Side-chain swaps in an antibody Fv against a nucleotidyltransferase domain-containing protein

Target, from Candidatus Acetothermia bacterium: MGERKELLEKELSRLLEFVKKEEPPPEKVILFGSMGRGEEVAEWTDLDIVIIQPTDLPFFQRIRRFLERFNPQVAMDVLIYTPEEFAELASTRRFFREEILERGQVIYERGRDLV

Starting Fv: VH: QVQLQQSGAELSKPGASVKMSCKASGYTFTYSAMHWIKQRPGQGLEWIGYISPSDGTTEYNQNFKDKATLTADKSSSTAYMELSSLTSEDSAVYYCARRISMGLYWGQGTTLTVSS VL: DIQLTQSPSSLAVSAGDNVTMSCKSSQSLEYYGPEFNYLAWYQQKPGQSPKLLIYWAFIRYSGVPDRFTGSGSGTDFTLTISRVQVEDLAIYYCHQNLKPPTFGGGTKLEIK

Backbone model:
């Protein structure tokens, strides 16, 4: 239990260093699921992440590009949306509002650390 | 390079138990769940369960909870599956598979034959 | 449990043909939001273990040729192989990773 949490925290630290170096960096990264709520990890994936960033890429190319470049060391589900797409999903889908916005943890937000 | 090296073929009698192994290399064993899958000829693929090697957490398909026992040894980077009370229905190829973000990476399989 | 039904159970084609095979799910595999579907395709060549081809319905795994294309959403999914080659002889399985994970019955592809 403690060992698994430490492994996941190391991977999250690596993720944060990776996203800060992106051009442009994302607007926001949200951790959700069991780890995002601070619960024991007992799901099919170890980490569940939403990345909110401007992009002209089709949805699947965003994810493939991310996975190839970051190369997660644990099982990770990653969703990548533009700010406009995410706002629409959060207003229309219970999962995005409740599990991601309300229960998730913002682990990165562009410009907030500079203000 | 990632490798999952499974133990050799097994020939067993009904009522016995068998324990097969899956030795991992090329990645950090404790970072990924290890899944087990059964394949009978003509029957397709059936998920048995997984083990998290970091803390020993397991979850089983309900159909296998009284049949299969999953364990892991961190010091040897080896996952194990024990099948008990063998019947001819247990004759199959058994795969271990590492969970990665995109899906499963499979070992080469262990063939079990249970002859009456 | 989520049942996956593949069709056809087998087909035989000539090298260079385009082929399409189907996977139907008893429940929607859209999980988080639109365009994300928890479906994968695996290729199992004779005498080998399954290998990942396509994840999340559409995304080719590293090293998979672009002649393999996943499509579909919700309950209906398709794997398309363009310009089939002799080495594509295999059984193709779809797989869903919601709880509990299940596999389709497979589609056997033969080359005449």
């Amino acid at each position: 239990m403690g060992e698994r949490k430490e492994l996941l925290e190391k991977e999250l630290s690596r993720l944060l260093e990776f996203v800060k170096k992106e051009e442009p960096p994302p607007e926001k990264v949200i951790l959700f699921g069991s780890m995002g709520r601070g619960e024991e990890v007992a799901e099919w994936t170890d980490l569940d992440i939403v990345i909110i960033q401007p992009t002209d890429l089709p949805f699947f190319q965003r994810i493939r590009r991310f996975l190839e470049r970051f190369n997660p060391q644990v099982a990770m589900d990653v969703l990548i949306y533009t700010p406009e797409e995410f706002a629409e999903l959060a207003s229309t889908r219970r999962f995005f509002r409740e599990e991601i916005l309300e229960r998730g943890q913002v682990i990165y937000e562009r410009g907030r650390d500079l203000v | 390079q990632v490798q999952l090296q499974q133990s050799g073929a097994e020939l067993s009698k009904p009522g016995a138990s068998v324990k097969m192994s899956c030795k991992a290399s090329g990645y950090t064993f404790t970072y990924s769940a290890m899944h087990w899958i059964k394949q009978r000829p003509g029957q397709g693929l059936e998920w048995i369960g997984y083990i998290s090697p970091s803390d020993g957490t397991t979850e089983y398909n309900q159909n296998f909870k009284d049949k299969a026992t999953l364990t892991a040894d961190k010091s040897s980077s080896t996952a194990y599956m024990e099948l008990s009370s063998l019947t001819s229905e247990d004759s199959a190829v058994y795969y271990c598979a590492r969970r990665i973000s995109m899906g499963l990476y499979w070992g080469q399989g262990t063939t079990l034959t249970v002859s009456s | 449990d989520i049942q996956l039904t593949q069709s056809p159970s087998s087909l035989a084609v000539s090298a260079g043909d385009n082929v399409t095979m189907s996977c139907k799910s008893s429940q929607s595999l859209e999980y988080y939001g639109p365009e994300f579907n928890y479906l994968a395709w695996y290729q199992q060549k004779p005498g080998q273990s399954p290998k990942l081809l396509i994840y999340w319905a559409f995304i080719r795994y590293s090293g998979v040729p672009d002649r393999f294309t996943g499509s579909g959403s919700g309950t209906d999914f398709t794997l398309t192989i363009s310009r089939v080659q002799v080495e594509d002889l295999a059984i193709y399985y779809c797989h869903q990773n919601l709880k509990p994970p299940t596999f389709g019955g497979g589609t056997k592809l033969e080359i005449k």

Binder residues carry the prefix H: (heavy chain) or L: (light chain), and target residues carry none. Numbering is sequential along each chain rather than by an antibody scheme. The site includes a strand surface around D48, D77 and L79, a largely hydrophobic helix face (F59, F60, I63, L67), the Q73–A75 loop, the W44 loop and the N-terminal helix. All structures and effects reported here are computed predictions, not measurements.

Trial 1. H:S101Y and H:M102V alter CDR-H3, where the serine hydrogen-bonds to the backbone of V74 and M76 and the methionine rests on L67. The pair likely makes the Fv a looser binder than the running best, here the starting design. The tyrosine lies against L67 and P72 without the backbone bonds, and the valine only grazes L67. Either the lost bonds or the shorter reach could be responsible.

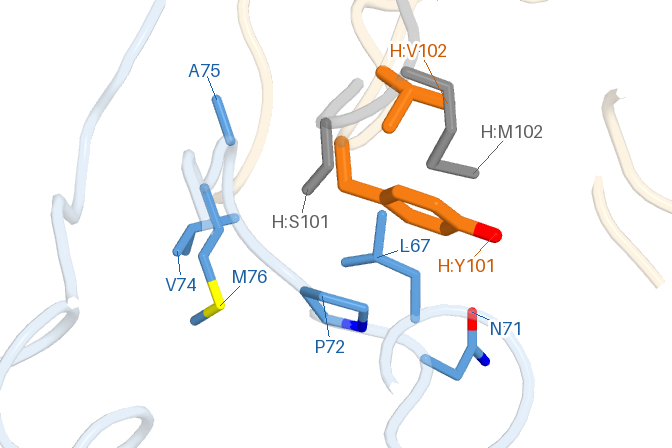
H:S101Y and H:M102V near L67, P72, V74 and M76, with old side chains gray, new ones orange and target residues blue. The close-ups each come from a single predicted structure, whose polar contacts are dashed; only those that persist from model to model count as bonds in the text.

Trial 2. L:Y32R replaces a CDR-L1 tyrosine that contacts F32, L79 and F95 and hydrogen-bonds to D48 and D77. L:Y55V shortens a framework residue lying on L67. Compared with the running best, these swaps produce much looser predicted binding. The complex is too uncertain to show new contacts, but losing aromatic rings from both hydrophobic surfaces is a plausible cause.

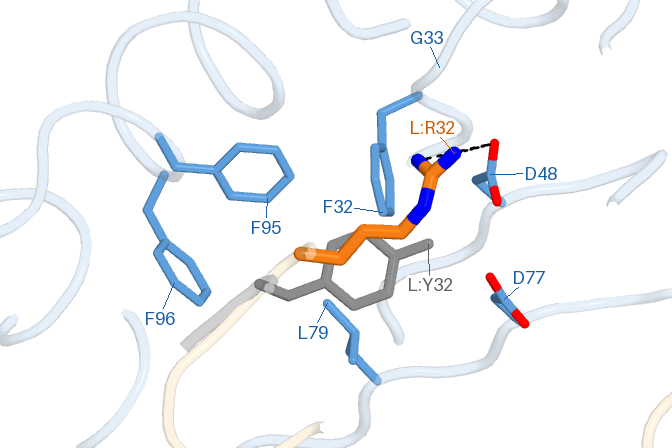
L:Y32R with target residues F32, D48, D77, L79 and F95.

Trial 3. L:E30L removes a salt bridge to R93, and L:K99Y replaces a CDR-L3 lysine lying along W44. This variant is dropped, being predicted to bind far worse. No reliable binding geometry emerges. Leucine cannot pair with arginine, and tyrosine may crowd W44, but neither explanation is tested alone.

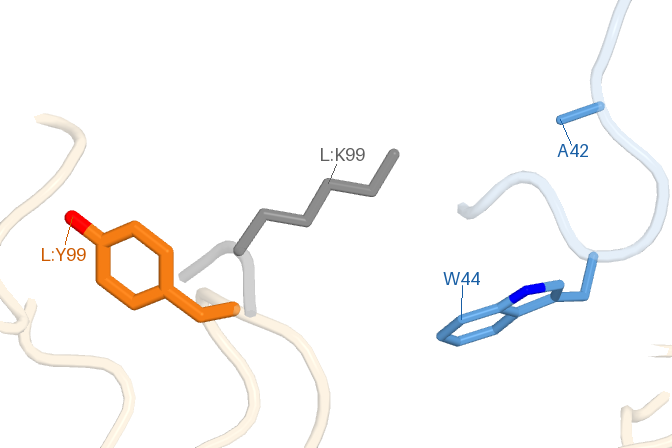
L:K99Y beside target residues A42 and W44.

Trial 4. H:R98Y and H:I100F change CDR-H3 residues that only brush Q73 and A75, respectively. They likely make the Fv a much looser binder than the running best. Its placement on the target becomes uncertain. Such marginal contacts do not explain the loss, although the added rings might distort the loop.

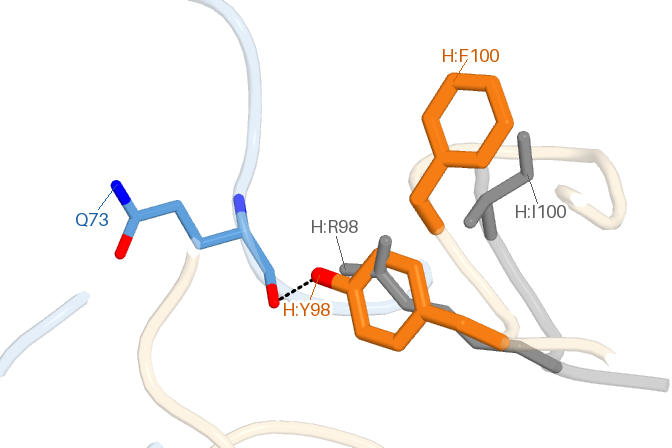
H:R98Y and H:I100F with target residue Q73.

Trial 5. L:Y38K replaces a tyrosine that touches and hydrogen-bonds to D77, and L:R60Q replaces a CDR-L2 arginine close to the similarly charged R64. Together they produce tighter predicted binding, and both are carried into a new running best. The lysine forms a salt bridge with D77, while the glutamine hydrogen-bonds to R64 through backbone. Adding an attraction and relieving a repulsion could each contribute, apparently outweighing a lost bond between H:S52 and R4.

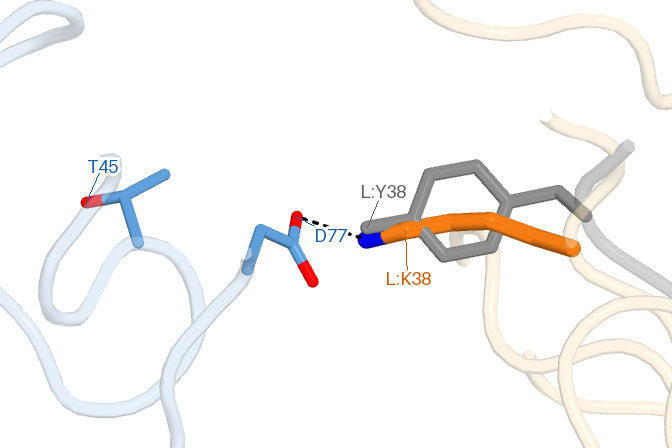
L:Y38K with target residues T45 and D77.

Trial 6. L:Y32N changes the tyrosine that spans D48, D77 and their hydrophobic neighbours, while L:Y61R changes one that skims R64. The variant is predicted to bind worse and is set aside. The asparagine retains only F95, and the arginine finds no lasting partner. New polar contacts elsewhere, including L:Y31 to D48, do not compensate. As in trial 2, the site seems to favor a ring and hydroxyl together at L:32.

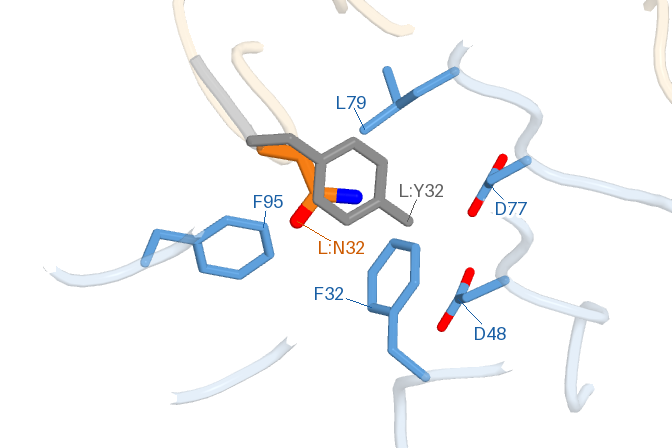
L:Y32N among target residues F32, D48, D77, L79 and F95.

Trial 7. H:S101M replaces the serine bonded to the V74 and M76 backbone, and L:N97L replaces an asparagine at the fringe of W44. The pair likely makes the Fv a far looser binder than the running best. No dependable model of the complex results. This and trial 1 are consistent with a preference for a small polar residue at H:101, though both include a second swap.

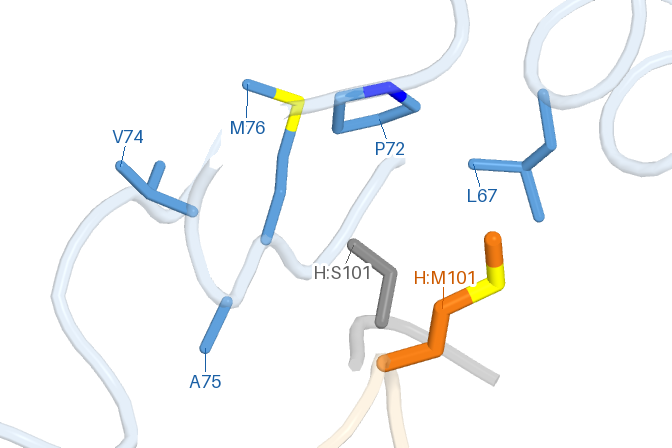
H:S101M near target residues L67, V74, A75 and M76.

Trial 8. H:T28D alters a CDR-H1 residue with no persistent target contact, and L:Y31R alters one that lightly touches D77. These swaps produce tighter predicted binding than the running best, and both are carried forward. The aspartate only brushes Q73 and the arginine holds no stable contact, so direct interactions do not explain the gain. It may be indirect: L:E35 gains a hydrogen bond to Y81 and a salt bridge to R93, and H:R99 settles against A75.

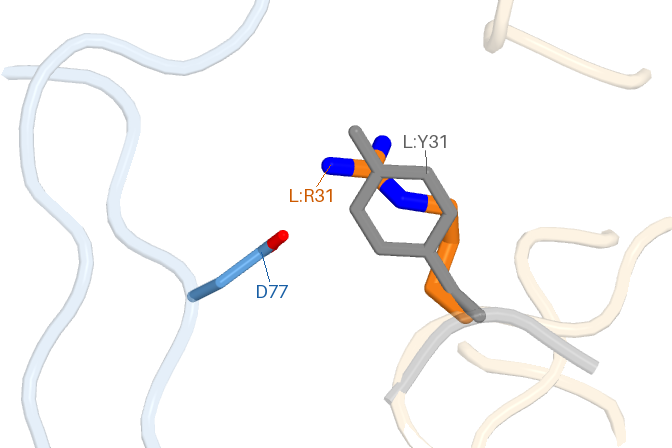
L:Y31R and target residue D77.

Trial 9. H:S54Y enlarges a CDR-H2 serine at the edge of E3, R4 and L7, and L:P34W enlarges a proline grazing R93. The variant is dropped, with weaker predicted binding. The tyrosine meets E3 and L7, but the tryptophan adds little. The H:K74 salt bridge to E3 disappears, as do the hydrogen bonds from H:Y31 to R4 and from H:S101 to V74. The extra bulk may shift the heavy chain.

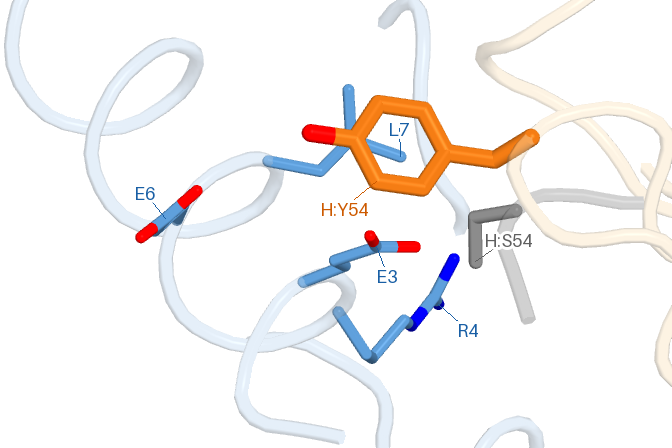
H:S54Y beside target residues E3, R4, E6 and L7.

Trial 10. H:Y31T replaces a tyrosine that lies against L7, Q73 and V74 and has a backbone hydrogen bond with R4. H:Y50A removes a ring from E43 and W44. The pair likely leaves binding neither tighter nor looser, so the running best stands. The threonine keeps the R4 bond and adds one to the Q73 backbone. The alanine still touches W44, now joined by H:A33 and H:S52, which may offset the missing ring.

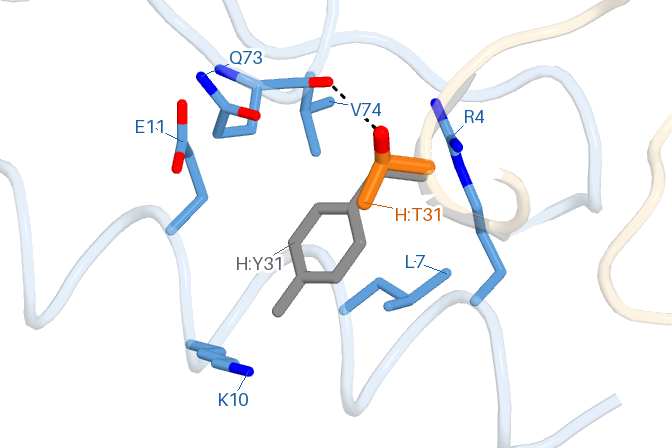
H:Y31T with target residues R4, L7, Q73 and V74.

Trial 11. H:S32R replaces a serine hydrogen-bonded to the Q73 backbone, and L:F36L replaces a phenylalanine lying over D77 and L79. Relative to the running best, they produce looser predicted binding. The arginine bonds to the backbone of P72 and Q73, and the leucine keeps both neighbours. However, L:R31 now pairs with D48 and D77, while L:Y32 loses D77 and L:E35 loses its bond to Y81. This CDR-L1 rearrangement may cost more than the new salt bridges return.

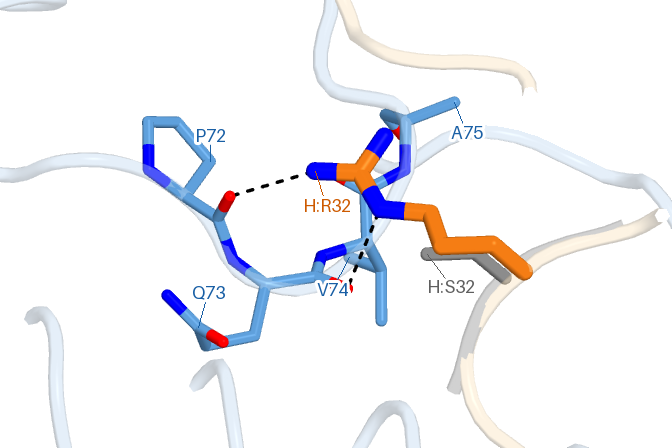
H:S32R along target residues P72, Q73, V74 and A75.

Trial 12. H:D55N neutralizes an aspartate that skims M1 and R4, and L:F58Y adds a hydroxyl to the ring against F60. The variant shows no predicted gain or loss and is not retained. The asparagine stays peripheral and the tyrosine preserves the F60 contact, which probably explains the tolerance. H:S101 loses its V74 bond and its packing with M76, without an evident penalty.

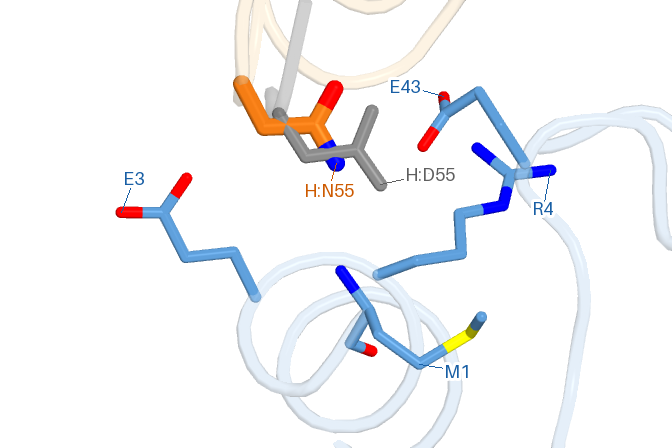
H:D55N near target residues M1, E3, R4 and E43.

Trial 13. H:R98Y returns, replacing an arginine that brushes P72 and Q73, now alongside L:P34Y at the margin of R93. The pair likely makes the Fv a looser binder than the running best. L:Y34 reaches Y81, L89, R93 and F96, while H:Y98 scarcely meets Q73. Elsewhere, H:S32 loses its bond to Q73, H:K74 its salt bridge to E3 and H:R99 its contact with A75. The added light-chain packing may come at the expense of the heavy chain's fit.

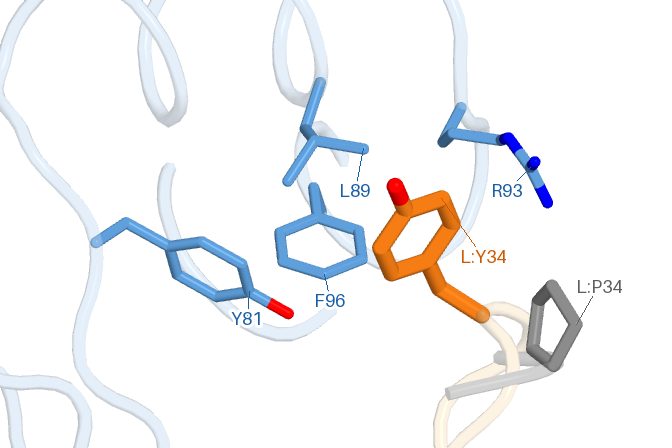
L:P34Y with target residues Y81, L89, R93 and F96, the old binder superposed on the new pose.

Trial 14. L:E35I replaces the glutamate that touches F59 and bonds to Y81 and R93. L:W56K replaces a CDR-L2 tryptophan lying across I63, L67, D77 and V78. Compared with the running best, these swaps produce much looser predicted binding. The isoleucine keeps only F59, and the lysine trades the tryptophan's packing for a salt bridge with D77. An extra charge pair seems a poor substitute for broad hydrophobic cover and the glutamate's polar bonds.

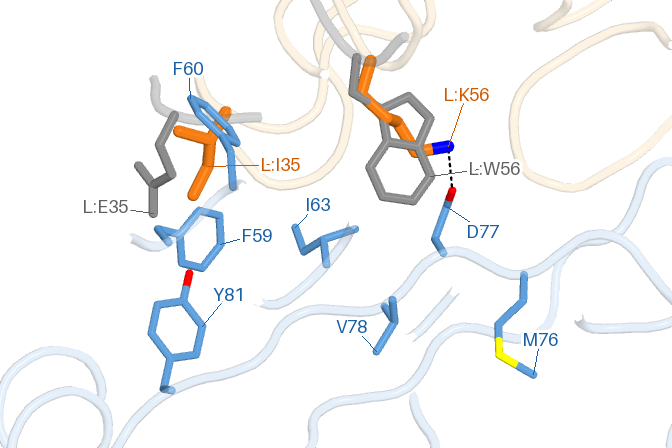
L:E35I and L:W56K with target residues F59, I63, D77, V78 and Y81.

Trial 15. H:Y50S removes the ring beside E43 and W44, and L:Y55L removes the one on L67. The variant is predicted to bind far worse and is discarded. Both new side chains make only faint contact. H:M102 also leaves L67, and H:S101 loses its V74 bond and M76 packing. Because alanine is tolerated at H:50 in trial 10, suspicion falls more on L:Y55L, although neither swap is isolated.

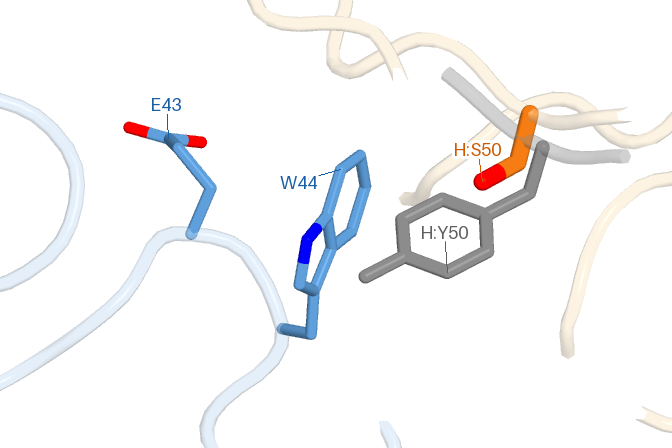
H:Y50S beside target residues E43 and W44.

Trial 16. H:Y27F removes a hydroxyl from a residue grazing Q73, and H:D55E lengthens the aspartate near M1 and R4. The pair likely makes the Fv neither a tighter nor a looser binder, and the running best is unchanged. The phenylalanine has no lasting contact, while the glutamate lies against R4 and hydrogen-bonds to the E3 and R4 backbone. Such bonds at an exposed edge may add little, since they compete with water.

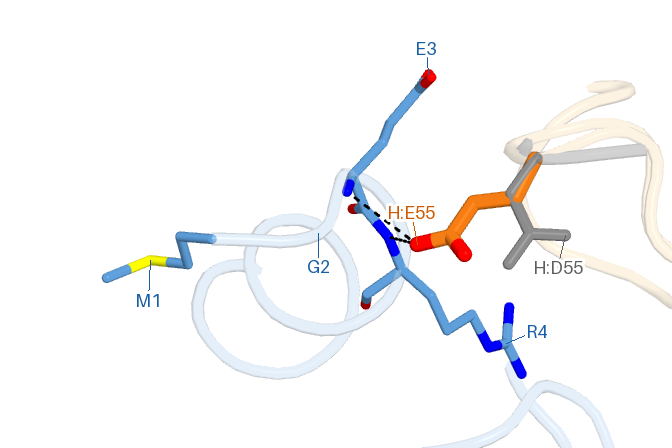
H:D55E with target residues M1, G2, E3 and R4.

The best design overall is that of trial 8, carrying H:T28D, L:Y31R, L:Y38K and L:R60Q. It is predicted to bind far better than the starting Fv, with a confidently modelled interface.

Final Fv: VH: QVQLQQSGAELSKPGASVKMSCKASGYDFTYSAMHWIKQRPGQGLEWIGYISPSDGTTEYNQNFKDKATLTADKSSSTAYMELSSLTSEDSAVYYCARRISMGLYWGQGTTLTVSS VL: DIQLTQSPSSLAVSAGDNVTMSCKSSQSLERYGPEFNKLAWYQQKPGQSPKLLIYWAFIQYSGVPDRFTGSGSGTDFTLTISRVQVEDLAIYYCHQNLKPPTFGGGTKLEIK

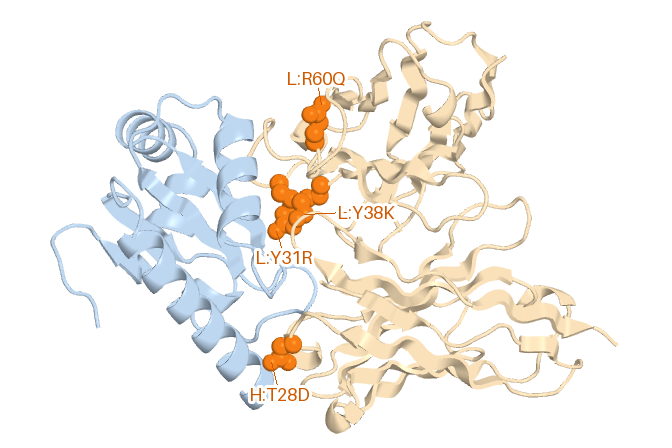
The final complex, with the target pale blue, the binder pale orange and side chains that differ from the start as orange spheres.

With the caution that every swap is tested in a pair, the predictions favor an aromatic light-chain surface with well-placed polar partners. L:32 suits tyrosine, which covers F32, L79 and F95 while bonding to D48 and D77. L:Y55 and L:W56 supply large rings for the I63–L67 face, with L:F58 and L:I59 covering F60. The favored polar set is lysine at L:38 for D77, glutamate at L:35 for Y81 and R93, and a neutral residue at L:60 beside R64. H:D28 and L:R31 are favored together, for no clear direct reason.

On the heavy chain, the predictions favor a small hydrogen-bonding serine at H:101 against the V74–M76 backbone and a long hydrophobic side chain at H:102 for L67. H:31 and H:55 appear more permissive. The predictions disfavor extra bulk in CDR-H3 or at L:34, positive charge beside R64, and any exchange of the central aromatic rings for smaller or charged side chains, even where a new salt bridge results.